User: I have a 70-residue minibinder for a UspA domain-containing protein from Actinomycetes. How does it sit on the target?

Target sequence: MTTLAVDADARDLAAAEHLVHRLDEALGGGPPEDAYVISTHVVREPTARFVAVVDWPGGPAAEDLTGLLTDRLPEAYVTPDSPAIAEAAARTAGRLARYHGRTRIETVTTVAAVEADSVVDTVEGLAGITLAPDDVLDLTGFARPVWREGRCVLLVQRAAAGLVPFEARHQIPCCSDH

Starting design: MTVKEVYRALASGGDVDDEDLLLLAKYHAKKTGNEDPEQIKKLAEDFKELIKKPNSKWTFAQIFKKDFEN

Co-folded model of the target and the binder:
Amino acid sequence: MTTLAVDADARDLAAAEHLVHRLDEALGGGPPEDAYVISTHVVREPTARFVAVVDWPGGPAAEDLTGLLTDRLPEAYVTPDSPAIAEAAARTAGRLARYHGRTRIETVTTVAAVEADSVVDTVEGLAGITLAPDDVLDLTGFARPVWREGRCVLLVQRAAAGLVPFEARHQIPCCSDH
Amino acid sequence: MTVKEVYRALASGGDVDDEDLLLLAKYHAKKTGNEDPEQIKKLAEDFKELIKKPNSKWTFAQIFKKDFEN
């Protein structure tokens, strides 16, 4: 089991997503649902920031992976010792950026399909929305479920275009390069 | 507080009360086309649950960063 924290001082969601993209590039971009899981977590000391956690059960030994990531991500501090790792292991908080089923559910799909085809345990509607298994969700290109008390939860909301994630790609400051 | 002041309090890990969260929920609901007072009240309750851990306040605030920071 190889679990490492990767800290590049990410101060917002756009920086956190950039870090995840850089991690994917450094790891060689293997099949997302089969190789490793990436989650992001908040660490407050010395300053509040997102720290990524890479969990790779069949991966290289921790020292080899640390060396690889350190070489390919010189902007980051890579460590096996972080509060983010404990948080990820306990599944008490954090958001999943790369996880089993992500590419299958990042499309127009249903509540039932999300729960059947991915690590997501529950799709939860905000503002008192009752969800049925065949309700349609537009998760195209962006689904970031969260850990809540050991469960993987995808938060959705009603918007003009239909049911969409609460954390949406268009809310993240970014340039036009996708 | 104003909605922007609610955002700043959450982003700094400070305290907000139920009236503050209702202001933020009204703001968000208007953006998504929801003006139902009962659903807005429930949304404010959702926000309260989402920020109940200290680290959750800063993370939650990041959802609104584009709206309130230049």

Model: The structures and binding outcomes here are computer predictions, not measurements, with designs judged by how a model scores their interface.

The binder's fourth helix makes much of the contact. Its W58 lies among the target's R11, V42, A48, R49 and F50, its F60 and I63 meet target F166, and its K65 forms a salt bridge with target D12. On the third helix, K42, L43 and D46 cover the target's L126–G128 loop, while F47 also reaches target F166. From the second helix, H28 hydrogen-bonds to target Q157.

User: What happens in the first round, with L43D/T59I?

Model: The pair is predicted to bind far worse, so the starting design stays. Binder L43 originally rests against target L126 and A127, and T59 against target V42, but the variant cannot be placed reliably. Putting a charge against a nonpolar loop is a plausible cost, although either mutation could be responsible.

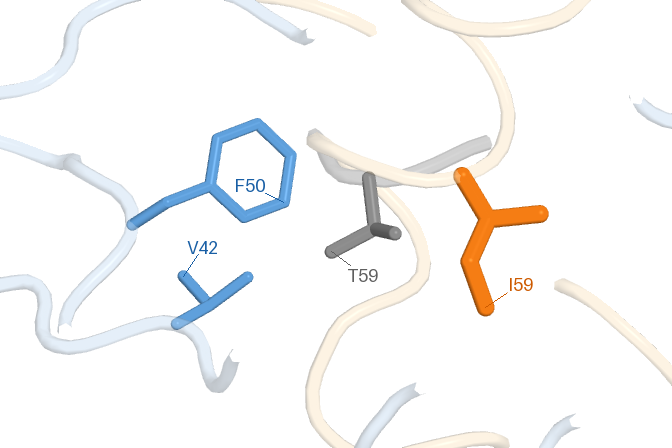
T59I near target V42 and F50, with the variant overlaid on the earlier pose, the old side chain gray, the new one orange and target residues blue. Here and below, any dashes link polar atoms that lie close in one sampled model; the discussion ignores those that don't recur across predictions.

User: What about S12A, on the binder's first helix?

Model: It ranks about level with the starting design and is not kept. Neither serine nor alanine makes lasting contact with the target, so the lost hydroxyl has no evident partner there.

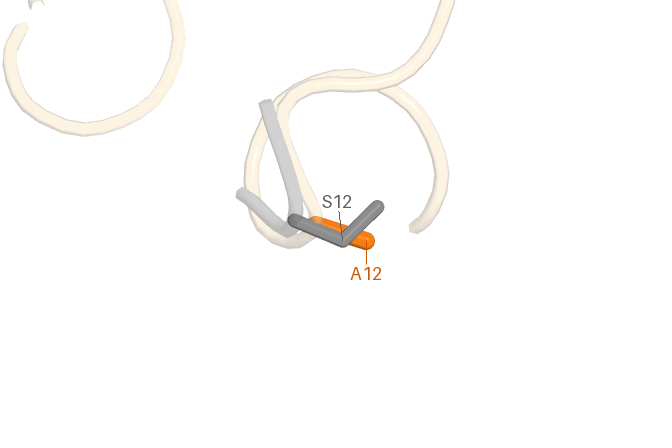
S12A, with no target residue close enough to show.

User: How does T32V/I63E fare?

Model: The modelled interaction is essentially unchanged, and neither mutation carries forward. On the second helix, V32 keeps threonine's contact with target A159 and adds a backbone hydrogen bond to A160. On the fourth, E63 lies against target F166 and E167, as isoleucine does. Binder N34 and Q39 gain contacts with target R158 and A127 respectively, while binder K42 loses target G128. Gains and losses may be cancelling out.

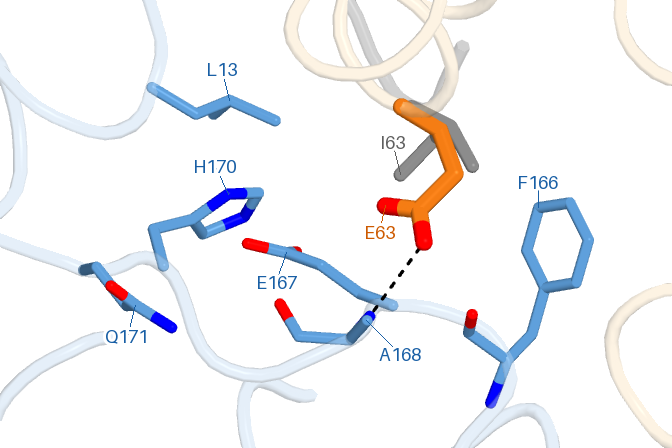
I63E with nearby target residues, including L13, F166 and E167.

User: And I63M alone?

Model: By the score it is on a par with the starting design, which remains in place. Methionine meets the same target residues, F166 and E167, suggesting that this spot does not depend on isoleucine's branched shape.

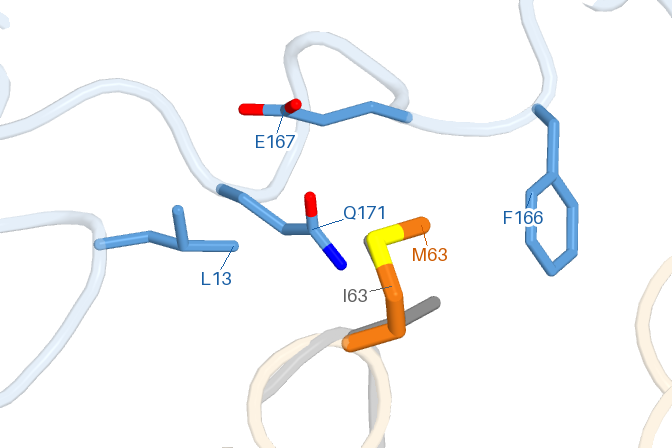
I63M beside target L13, F166, E167 and Q171.

User: What does S12T do?

Model: Predicted binding hardly moves, so serine stays. Threonine, like serine and alanine, finds no steady partner on the target from this first-helix position.

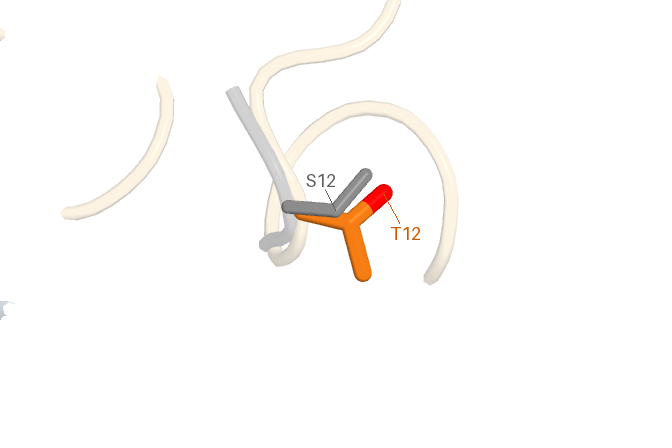
S12T, with no target residue within drawing range.

User: How about P54E/W58F, on the fourth helix?

Model: This pair ranks higher and becomes the best design so far. Proline has no lasting target contact, whereas E54 forms a salt bridge with target R44. The smaller ring of F58 keeps target V42, A48 and F50 while letting go of R11 and R49. Binder N55 gains hydrogen bonds to target E87 and the V42 backbone, although binder E49 now sits near the like-charged target E149.

The new charge pair and a compact ring on a nonpolar patch could both help, but their contributions cannot be separated here.

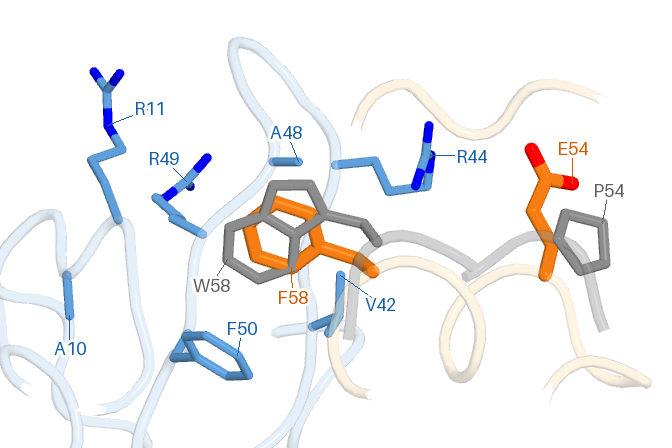
P54E/W58F among target residues including V42, R44, A48 and F50.

User: On that background, what is the effect of K42L?

Model: It makes no appreciable difference to the ranking and is left out. The binder's third-helix lysine touches target A127 and G128, and leucine keeps only A127. Neither the charge nor the G128 contact appears essential.

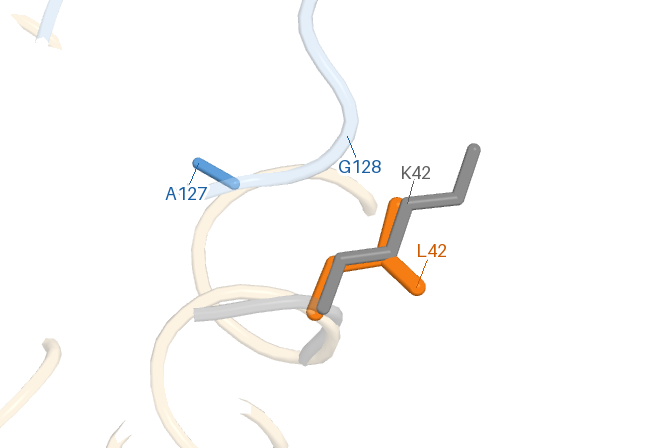
K42L next to target A127 and G128.

User: And F58Y?

Model: Tyrosine is predicted to bind about as well as phenylalanine, which is retained. The ring still lies against target V42, A48 and F50, and Y58 adds a hydrogen bond to the backbone of target R11. Such a bond may merely replace one to water, which would explain the lack of gain.

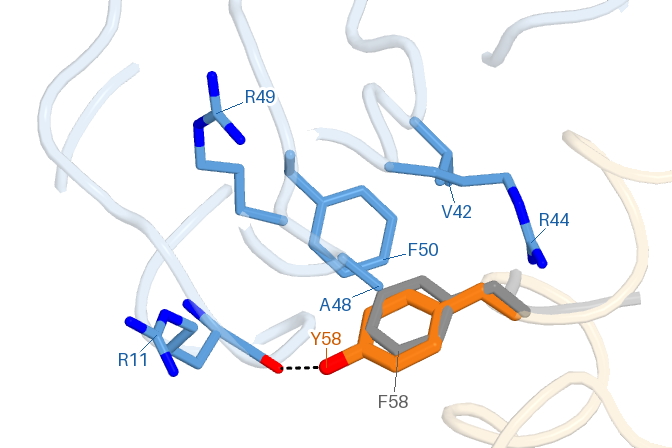
F58Y with target R11, V42, R44, A48, R49 and F50.

User: What comes of N55D/T59I?

Model: The modelled interaction gets much weaker, and the pair is dropped. Binder N55 hydrogen-bonds to target E87 and the V42 backbone. D55 touches V42 and R44 but loses those bonds and puts a negative charge near E87. Meanwhile I59 adds target V42 to the F50 contact that threonine makes in this background. Binder L50 and F64 also lose target L155 and F166.

Swapping a hydrogen-bond donor for a repelling charge is a likely cost, but isoleucine may contribute, since it appears in both this pair and the first.

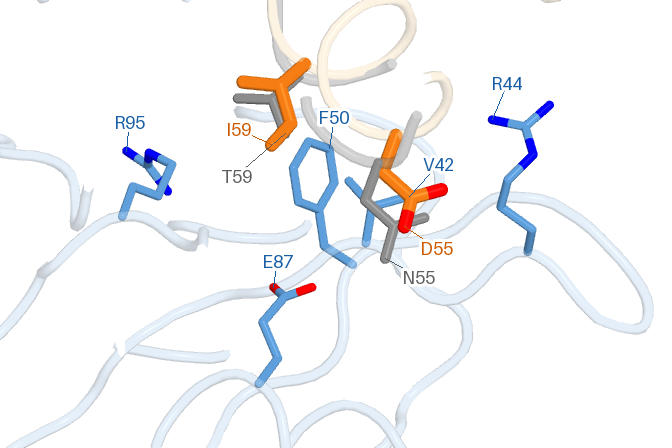
N55D/T59I near target V42, R44, F50, E87 and R95.

User: What about L43F/D46T, on the third helix?

Model: It ranks far below the best design so far and is set aside. Where binder L43 touches target L126 and A127, F43 reaches only A127. T46 preserves aspartate's contact with L126 and its hydrogen bond to the A127 backbone, while binder L50 loses target L155. The rigid ring may fit this loop poorly, though the change at 46 could matter too.

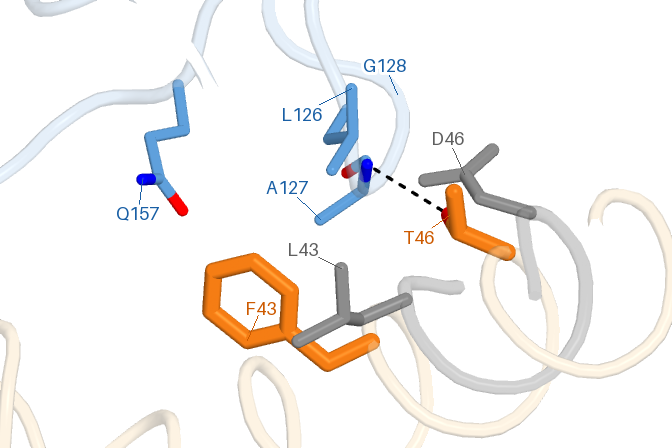
L43F/D46T beside target L126, A127, G128 and Q157.

User: How does K52T compare?

Model: It is predicted to bind worse, so lysine stays. Neither side chain at this third-helix position holds a steady target contact, and the contacts therefore leave the drop unexplained.

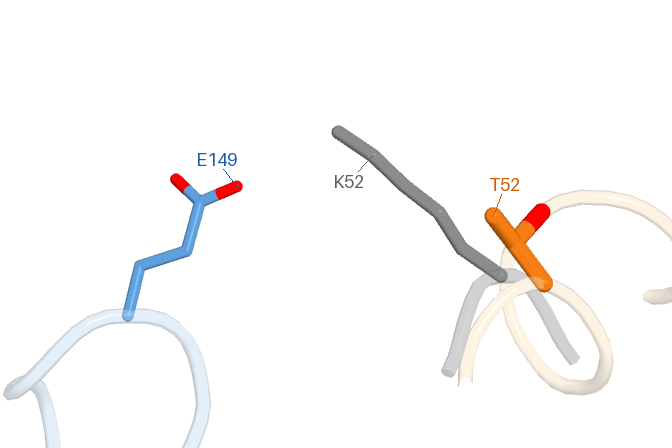
K52T in the vicinity of target E149.

User: And F58W/K65Y?

Model: This variant is markedly inferior by the score and is not adopted. Tryptophan regains target R11 and R49 alongside V42, A48 and F50, but binder T59 loses F50. Further along the helix, K65's salt bridge to target D12 disappears, and tyrosine finds no stable partner. The missing charge pair, the bulkier ring or both could account for the fall.

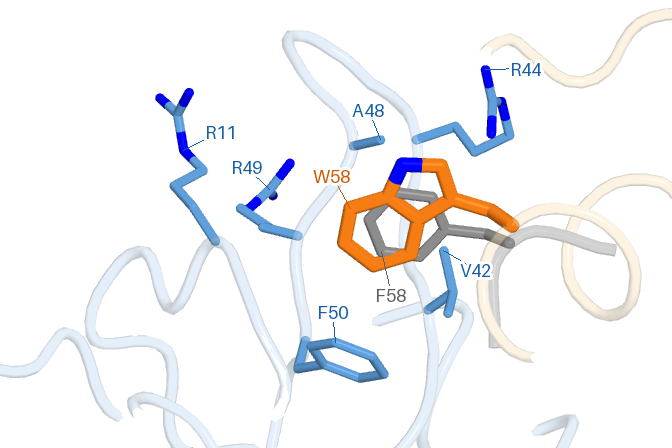
F58W amid target R11, V42, R44, A48, R49 and F50.

User: What happens with S56E?

Model: The ranking holds roughly steady, and the mutation is not taken forward. Serine on the fourth helix has no regular target contact, and glutamate only grazes target T92 and A93. Binder N55 loses its hydrogen bond to target E87, which suggests that this bond alone is not decisive.

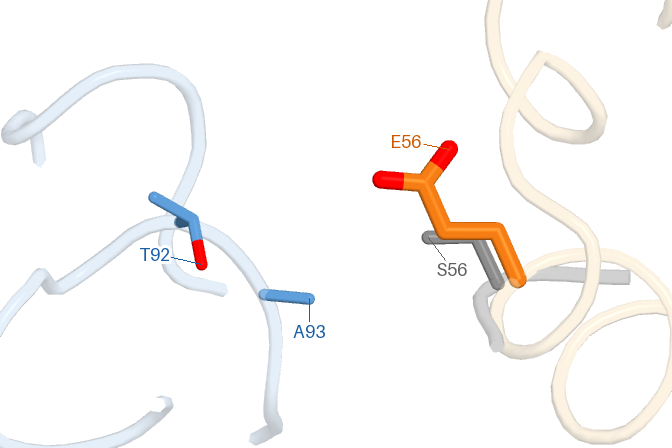
S56E near target T92 and A93.

User: How does Q39N/F58P do?

Model: Predicted binding is much worse, leaving the best design so far unchanged. On the third helix, glutamine and asparagine both just brush target A127. P58 keeps target V42 but gives up A48 and F50, and binder T59 and F64 lose target F50 and F166. New hydrogen bonds from binder Q62 and K66 to the target backbone do not compensate. Proline is the likelier cause, since it removes the ring and can distort a helix, but it is not tested alone.

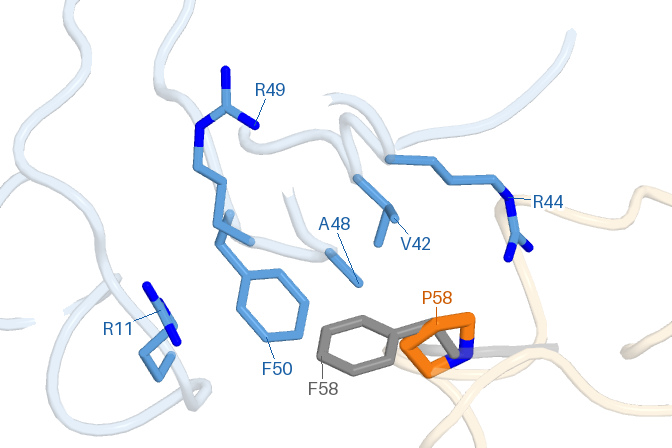
F58P facing target residues including V42, A48 and F50.

User: What about L43I/F60S?

Model: The pair ranks much lower and is discarded. Before the change, binder L43 lies against target L126 and A127, and F60 against target F166. Afterwards there is no dependable pose from which to read contacts. Serine removes an aromatic contact and isoleucine moves a branch closer to the backbone, so either might unsettle the interface or the binder's own fold.

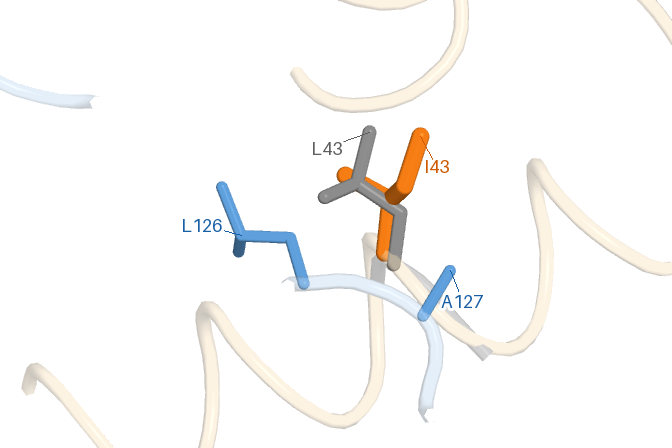
L43I by target L126 and A127.

User: And T59L?

Model: The modelled interaction gets stronger, making P54E/W58F/T59L the best design so far. Binder T59 touches only target F50, whereas leucine also reaches L13 and R95. With no other mutation involved, the gain belongs to this change, probably because a longer nonpolar side chain fills the space better.

Isoleucine is just as hydrophobic, but makes different contacts in the N55D/T59I variant and is less suited to a helix. Shape may matter, although isoleucine's partner mutations prevent a clean comparison.

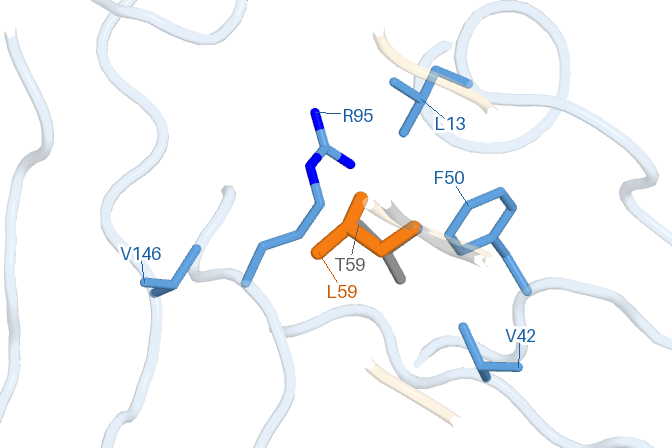
T59L among target L13, V42, F50, R95 and V146.

User: What does D46S/F64Q do?

Model: It is predicted to bind far worse and is not kept. Binder S46 retains aspartate's contacts with target L126 and the A127 backbone, but Q64 gives up phenylalanine's contact with target F166 and only skims H170. The pose shifts, with binder L50 and E54 no longer resting against target L155 and R44, while binder K53 gains a salt bridge to target E149. Losing the ring may loosen the interface, though both pairs that replace D46 fare badly, so it could matter as well.

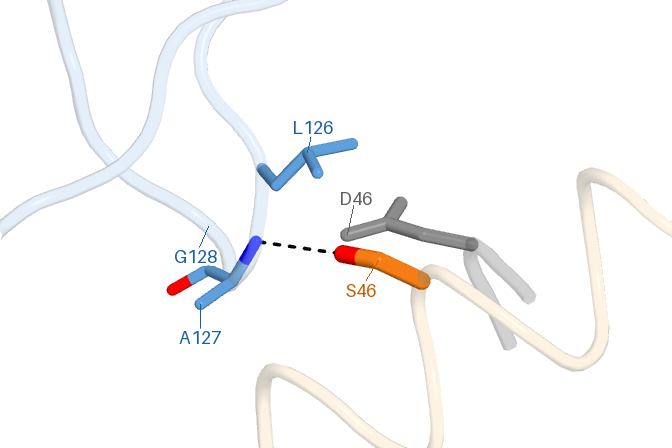
D46S alongside target L126, A127 and G128.

User: Which design is best overall?

Model: P54E/W58F/T59L, which ranks above the starting design and has a confidently predicted interface.

Final design: MTVKEVYRALASGGDVDDEDLLLLAKYHAKKTGNEDPEQIKKLAEDFKELIKKENSKFLFAQIFKKDFEN

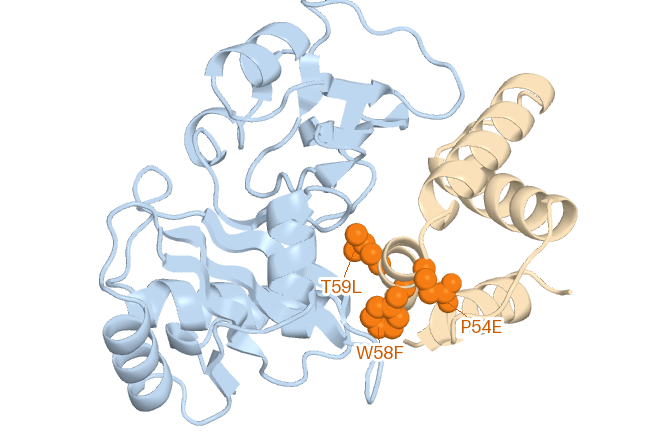
The final complex, with the target pale blue, the binder pale orange and the side chains changed from the start shown as orange spheres.

User: What does this target want from a binder?

Model: The predictions favor nonpolar side chains on the target patch around V42 and F50, with phenylalanine or tyrosine at binder position 58 and leucine at 59, the clearest single gain. Around that patch they favor complementary polar partners: binder E54 for target R44, N55 for the V42 backbone and E87, and K65 for D12. The best design also keeps binder F47, F60 and F64 against target F166, and L43 and D46 on the L126–A127 loop. Binder positions 12, 42, 56 and 63 tolerate the substitutions tried, without benefit.

The predictions argue against threonine at binder position 52, for unclear reasons. They also caution against replacing L43 or D46, putting aspartate at 55, proline at 58 or isoleucine at 59, making 60 or 64 polar, and giving up K65. Those warnings all come from paired mutations, so each is provisional for the individual residue.